Tuning a minibinder against a Nudix hydrolase

The target is a Nudix hydrolase family protein from Bacillales, or possibly one domain of it: MEFWQGASAVCVNDQRQLLMVKQGTPEEVKTWALPGGGKNKDETIEECCVREVWEETGYIARAIRELHVKHTQIEPFRVQVHYILIEIVGGNINIQDPDDLLSEWNG

The starting design is a helical minibinder of 80 residues: SLAAQALERSAQGLRDATGGKVPEEKLEEFRRQFRAAEGDAEAQRKVIGQTLMDIYRADPEAMRKFFNRHFHLFLQVFLN

In silico complex, binder last:
């Protein structure tokens, strides 16, 4: 049985607001979600989480700890999504906000 | 520019899926079946599972890339 993993980043600022992005492919309805994506073969789940935050928001993050792992099955595939607490350690406003990718702090 | 960044990301996603040997006809079939099952989570789960299996039989790495491309959609359908 094939095993698929992904990560979602949990990042809360000093005002108790959650980092979110508007996500979806061109054929999908865009919705607000935690930054995240599927793990590549050559990275750890923490590296995946940090990479996805950078790709989607332009923030440079550090993984703090895993908060939760959700398990499900898309027969015959087993799926795990890791929810990882992160903190922002850098990044800049130079990454423009594309029409399909918006980041927002949300309480 | 924002338009250029969005276009490049979409093109990269498509190249990843087709680079994994996923026929465009299969992708269009997935889109039709998924939209037709709108509002029926069980039917949508079956459409996703059938599509993943079809892709996997041809190329397991293509299946991984297809899954990664639709990560947020699949989270919405499977994790409520």
């Amino acid at each position: 049985m094939e095993f698929w993993q992904g990560a979602s980043a949990v990042c809360v600022n000093d005002q108790r607001q959650l980092l979110m992005v508007k996500q979806g492919t061109p054929e999908e309805v865009k919705t607000w979600a935690l930054p995240g994506g599927g793990k590549n073969k050559d990275e750890t789940i923490e590296e995946c989480c940090v990479r996805e935050v950078w790709e989607e928001t332009g923030y440079i993050a550090r993984a703090i700890r895993e908060l939760h792992v959700k398990h499900t099955q898309i027969e015959p595939f087993r799926v795990q999504v890791h929810y990882i607490l992160i903190e922002i350690v850098g990044g800049n406003i130079n990454i423009q906000d594309p029409d399909d990718l918006l980041s927002e702090w949300n309480g | 520019s924002l338009a250029a960044q969005a276009l490049e990301r979409s093109a990269q996603g498509l190249r990843d899926a087709t680079g994994g040997k996923v026929p465009e006809e299969k992708l269009e079939e997935f889109r039709r079946q998924f939209r037709a099952a709108e509002g029926d989570a069980e039917a949508q789960r079956k459409v996703i599972g059938q599509t993943l299996m079809d892709i996997y039989r041809a190329d397991p790495e293509a299946m991984r890339k297809f899954f990664n491309r639709h990560f947020h959609l699949f989270l919405q359908v499977f994790l409520n």

The site is mostly strand, with the target's Trp4, Ile74, Phe77 and Val81 offering nonpolar surface and loops at Thr25 to Val29 and Glu75 to Pro76 adding acidic side chains. The binder meets it with helices 3 and 4. All structures and binding outcomes here are computed, not measured. Mutations are always in the binder, and each design builds on the running best.

We begin with p.Leu73Ile, in helix 4, where leucine grazes the target's Glu28. The design ranks about the same and is set aside. Isoleucine rests against Glu28, but exchanging isomers beside a charged loop apparently offers little.

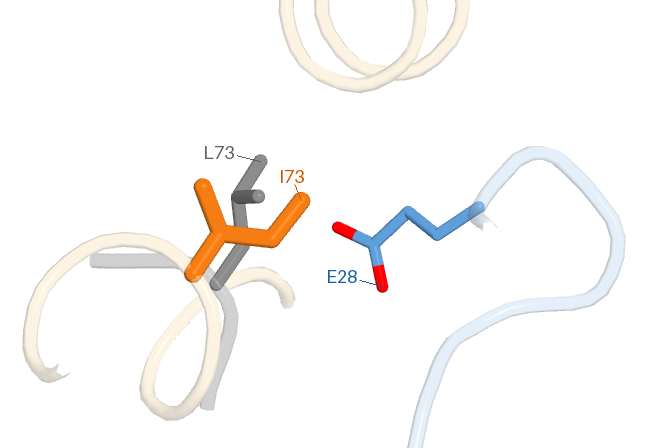
The p.Leu73Ile mutation beside target Glu28, with the old side chain gray, the new one orange and target residues blue. Each close-up shows one of several predicted models, with close polar atoms joined by dashes; a bond that most other predictions lack is treated as absent in the text.

In p.Phe78Asn, a helix 4 ring lying against the target's Ile74 becomes a small amide. Predicted affinity decreases, and the binder cannot be placed reliably. Asparagine probably covers that nonpolar side chain poorly.

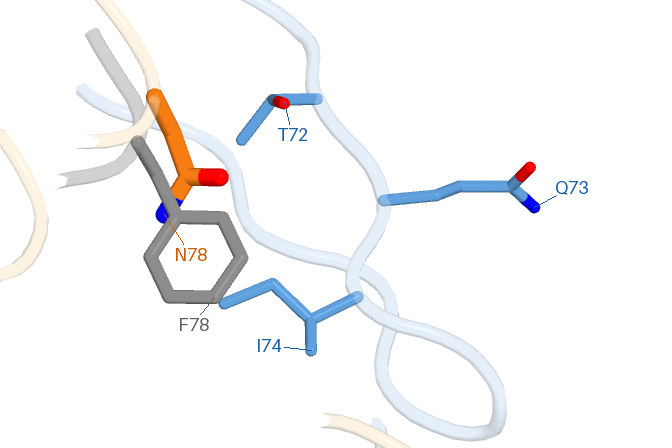
The p.Phe78Asn mutation with target Thr72, Gln73 and Ile74.

Next comes p.Arg64Ile/p.Arg69Glu/p.Phe78Arg, all in helix 4. Arg64 touches the target's Lys41, Arg69 has no consistent partner, and Phe78 covers Ile74. This ranks far worse, with no dependable pose. Losing the ring is a plausible cause, though the other mutations may contribute.

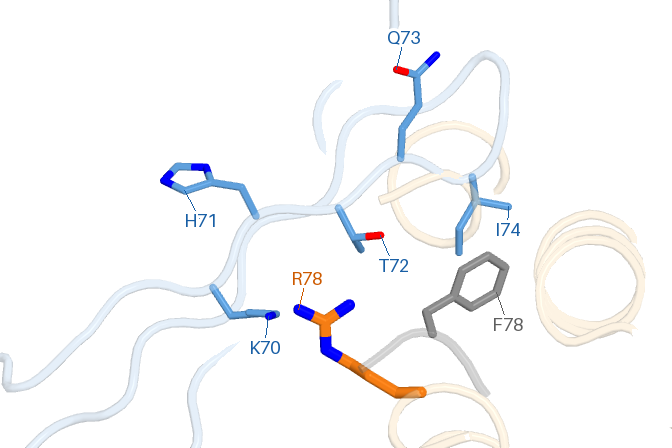
The p.Phe78Arg mutation overlaid on the earlier pose, with target Lys70 through Ile74.

The pair p.Ser10Met/p.Arg64Met replaces a helix 1 serine that makes no lasting contact and the arginine beside target Lys41. Predicted affinity is essentially unchanged, so the starting design stays. Met10 finds no partner, Met64 only brushes the target's Trp4 and Lys39, and the binder's Arg9 gains a salt bridge to Glu28. The Lys41 contact looks dispensable.

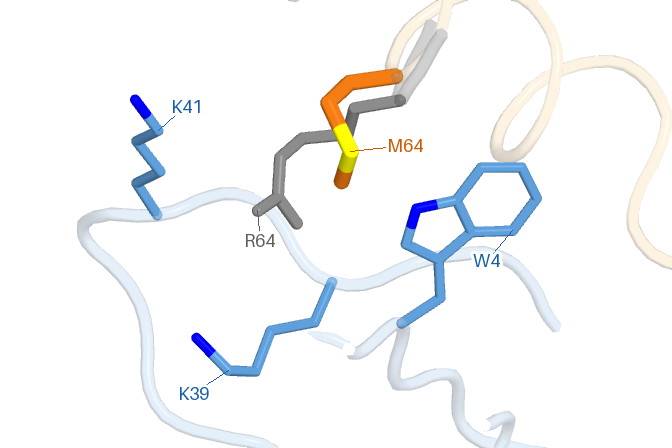
The p.Arg64Met mutation with target Trp4, Lys39 and Lys41.

With p.Ala6Phe/p.Arg9Lys/p.Phe67Pro, two helix 1 residues lacking steady contacts change alongside Phe67, which sits in helix 4 against the target's Trp4, Ile74 and Val79. The result ranks worse and its placement is uncertain. Proline is the natural suspect, since it removes the ring and disrupts helical hydrogen bonding, but it is not tested alone.

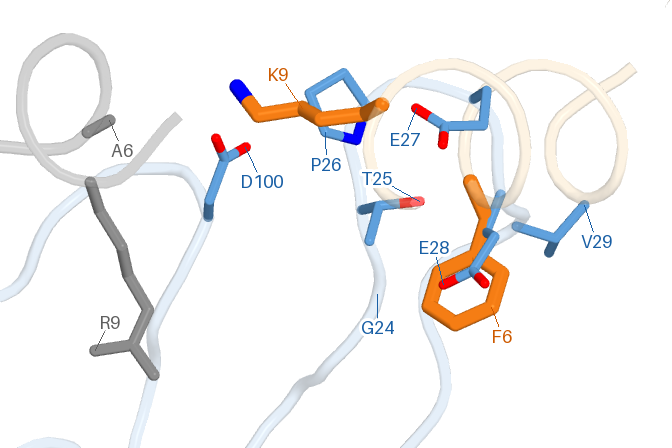
The p.Arg9Lys and p.Ala6Phe mutations overlaid on the earlier pose, near target Gly24 through Val29 and Asp100.

In helix 3, p.Met53Trp enlarges a residue touching the target's Pro76 and Phe77. The ranking holds level, and methionine stays. Tryptophan keeps only the Pro76 contact, so its extra bulk seems to go unused.

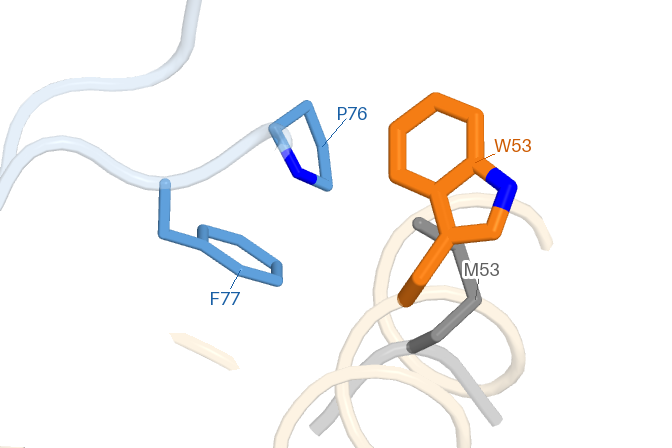
The p.Met53Trp mutation with target Pro76 and Phe77.

The mutation p.His70Phe alters a helix 4 histidine that just reaches target Thr25. Predicted affinity hardly moves, and the change is not kept. Phenylalanine skims Glu28 instead, while the binder's His72 stops nestling against Gly36. Either ring seems too peripheral here to matter much.

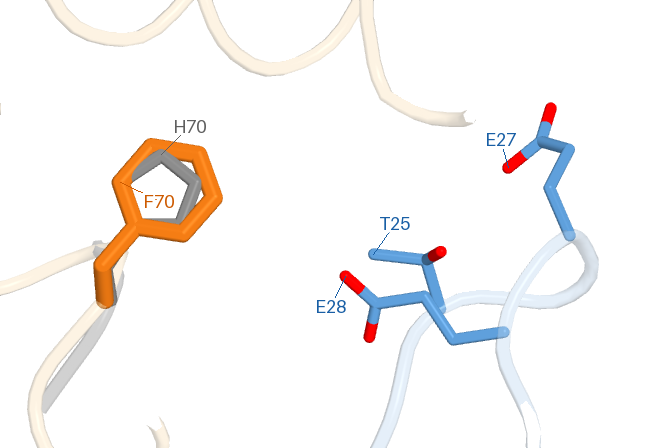
The p.His70Phe mutation with target Thr25, Glu27 and Glu28.

That substitution returns in p.Phe67Tyr/p.His70Phe, which also adds a hydroxyl to the ring touching target Trp4, Ile74 and Val79. The design ranks worse and yields no trustworthy pose. Because p.His70Phe alone is neutral, Tyr67 is the likely cause, perhaps because this greasy patch has no room or partner for a hydroxyl.

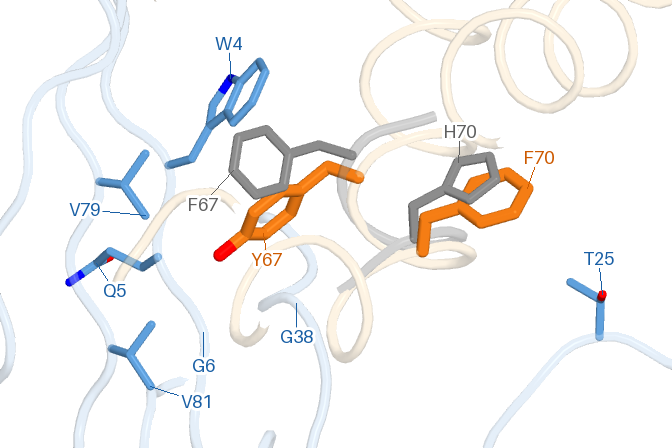
The p.Phe67Tyr and p.His70Phe mutations with target residues including Trp4, Thr25, Val79 and Val81.

Back in helix 1, p.Arg9Tyr replaces an arginine with no regular target contact. Predicted affinity increases, making this the running best. Tyrosine has no regular contact either, so the contacts leave the gain unexplained.

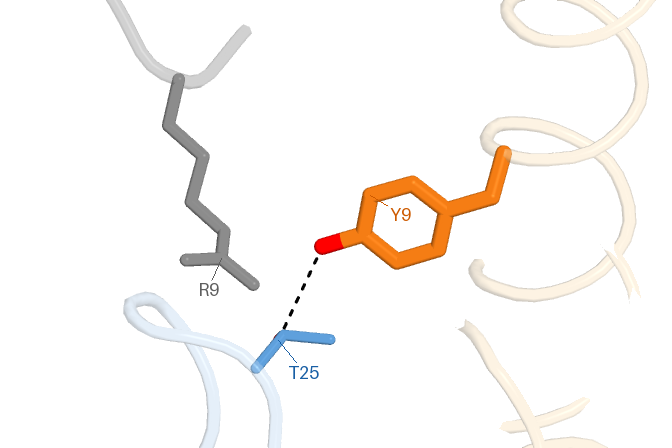
The p.Arg9Tyr mutation near target Thr25, with the old binder overlaid on the new pose.

On that background comes p.Leu52Val/p.Met63Val/p.Phe78Ile. Leu52 in helix 3 and Met63 in helix 4 both touch the target's Phe77, while Phe78 covers Ile74 and hydrogen bonds to Thr72 through the backbone. Predicted affinity decreases sharply, leaving no reliable pose. All three replacements are smaller and beta-branched, which could loosen the fit and weaken the helices, but their effects cannot be separated.

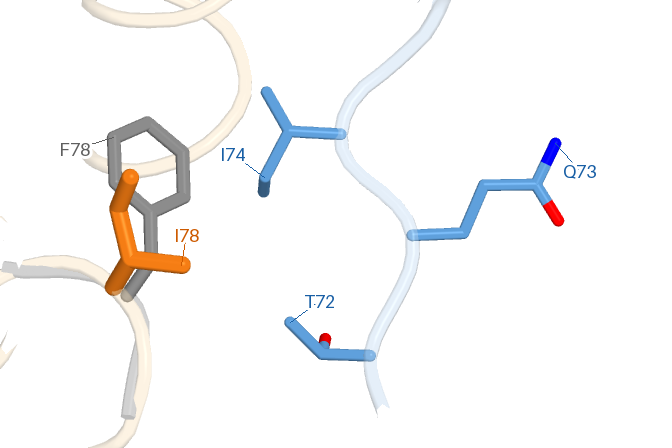
The p.Phe78Ile mutation with target Thr72, Gln73 and Ile74.

In p.Gly49Tyr/p.Gln50Arg/p.Phe78Leu, the ring over target Ile74 changes again, with two helix 3 residues: Gly49 lightly touches Ile74 through Phe77, and Gln50 grazes Glu75. The design ranks far worse and cannot be positioned with confidence. Tyr49 may crowd the target, or leucine may be an inadequate substitute for a flat ring.

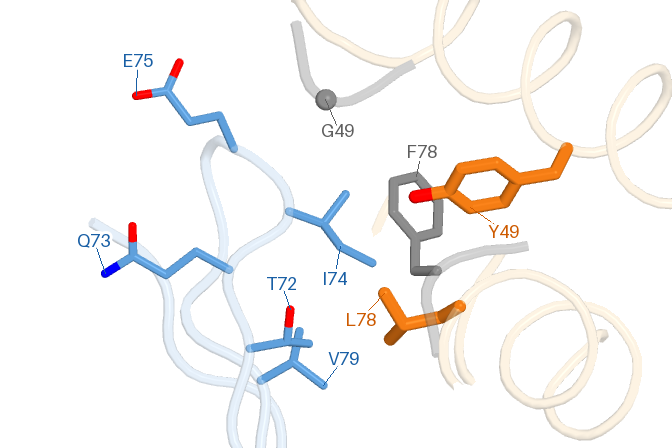
The p.Phe78Leu and p.Gly49Tyr mutations with target Thr72 through Glu75 and Val79.

Two helix 4 rings change in p.Phe71His/p.Phe78Tyr. Phe71 lies against the target's Trp4, Gly6, Gly36, Gly37 and Val81, and Phe78 has its Ile74 and Thr72 contacts. This ranks better and becomes the running best. His71 retains Trp4 and Gly37, and Tyr78 retains Ile74. Elsewhere, the binder's Gln5 bonds to the Val29 backbone and Met53 reaches Glu75, while Leu52 and Tyr56 leave Phe77 and Asn68 leaves Gly38. Keeping both positions aromatic may let the binder resettle, though neither mutation can take sole credit.

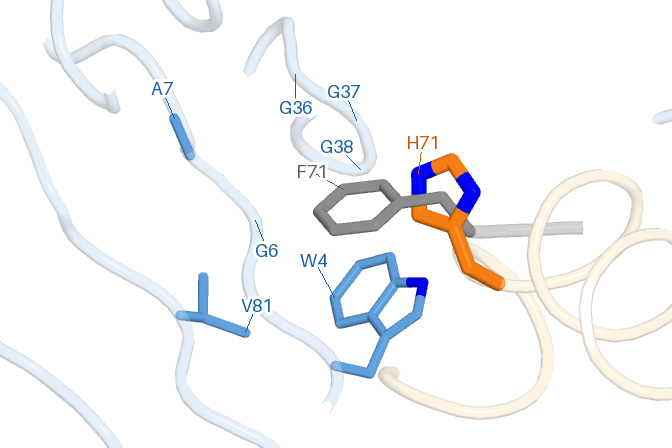
The p.Phe71His mutation with target Trp4, Gly6, Ala7, Gly36 through Gly38 and Val81.

Then comes p.Tyr9Arg/p.Asn68Asp/p.His71Ser. Tyr9 now leans on the target's Glu27 and Glu28 and bonds to their backbone, Asn68 in helix 4 hydrogen bonds to Trp4, and His71 touches Trp4 and Gly37. A large decrease in predicted affinity follows, with no credible pose. The design reverses an earlier gain and alters two partners of Trp4, any of which could hurt.

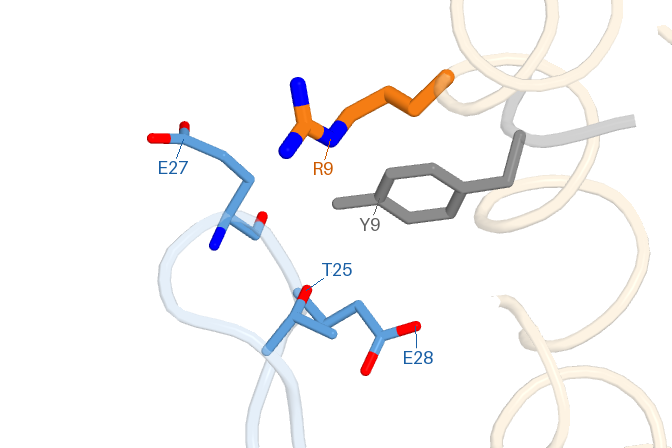
The p.Tyr9Arg mutation overlaid on the earlier pose, with target Thr25, Glu27 and Glu28.

The pair p.Met53Asp/p.Tyr78Lys puts charges where methionine touches target Glu75 and Pro76 and tyrosine covers Ile74. It ranks far worse, and the pose is unresolved. Asp53 may repel Glu75, and Lys78 fits the pattern of poor results whenever that ring is lost.

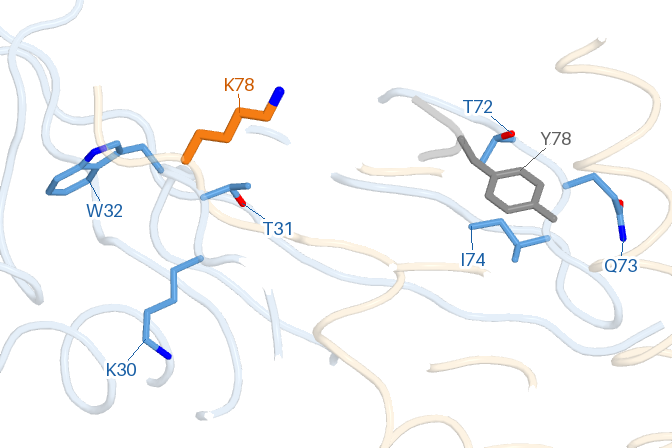
The p.Tyr78Lys mutation overlaid on the earlier pose, with target Lys30 through Trp32 and Thr72 through Ile74.

In p.Gly49Asp/p.Met63Val/p.Gln76Lys, the glycine barely reaches target Glu75, the methionine contacts Pro76 and Phe77, and the helix 4 glutamine skims Thr31 through Ala33. Predicted affinity increases, and all three are carried forward. Asp49 rests on Glu75 and hydrogen bonds to its backbone, Val63 keeps methionine's partners, and Lys76 lies along Thr31 and bonds to the Trp32 backbone. The binder's Leu52 also meets Glu75. The new backbone bonds may explain the gain, and Val63 is evidently tolerable in this setting.

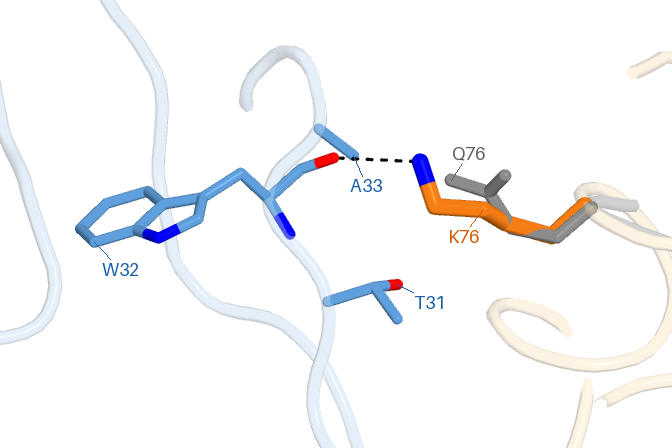
The p.Gln76Lys mutation with target Thr31, Trp32 and Ala33.

With p.Tyr9Ile, the helix 1 residue that touches target Glu27 and Glu28, and bonds to the Glu27 backbone, becomes aliphatic. It ranks better and takes over as the running best. Ile9 contacts only Glu28, while the binder's His70 settles against Thr25 and Lys76 gains a hydrogen bond to Thr31. A compact side chain may let its neighbors fit more closely.

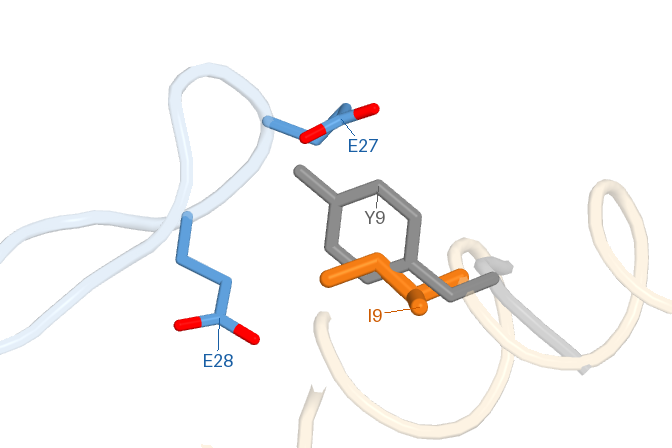
The p.Tyr9Ile mutation with target Glu27 and Glu28.

That design is the best overall. It carries p.Arg9Ile/p.Gly49Asp/p.Met63Val/p.Phe71His/p.Gln76Lys/p.Phe78Tyr, ranks far better than the start and has a confidently predicted interface.

Its sequence is: SLAAQALEISAQGLRDATGGKVPEEKLEEFRRQFRAAEGDAEAQRKVIDQTLMDIYRADPEAVRKFFNRHHHLFLKVYLN

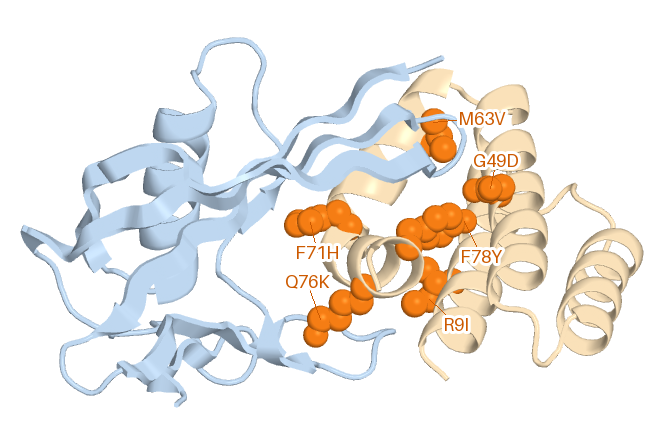
The final complex, with the target pale blue, the binder pale orange and side chains that differ from the start as orange spheres.

For this target, the predictions favor an interface carried mainly by helix 4. Binder position 78 wants phenylalanine or tyrosine over the target's Ile74, and position 67 favors phenylalanine against Trp4, Ile74 and Phe77. Histidine serves at 71, beside Trp4 and Gly37. The binder's Leu75 and Leu79, never varied, cover Val81, while Met53 and Val63 provide nonpolar contact at Pro76.

Around that core, the predictions favor side chains that reach the target's backbone, as Asp49 does at Glu75 and Lys76 at Trp32, though these arrive together. At binder position 9, beside the acidic loop, uncharged residues fare best, with isoleucine ahead of tyrosine. The swaps tried at 70 and 73, and tryptophan at 53, bring no predicted gain by themselves. Avoid nonaromatic residues at 78 and, on evidence from combined mutations, proline or tyrosine at 67, serine at 71 and aspartate at 53 or 68.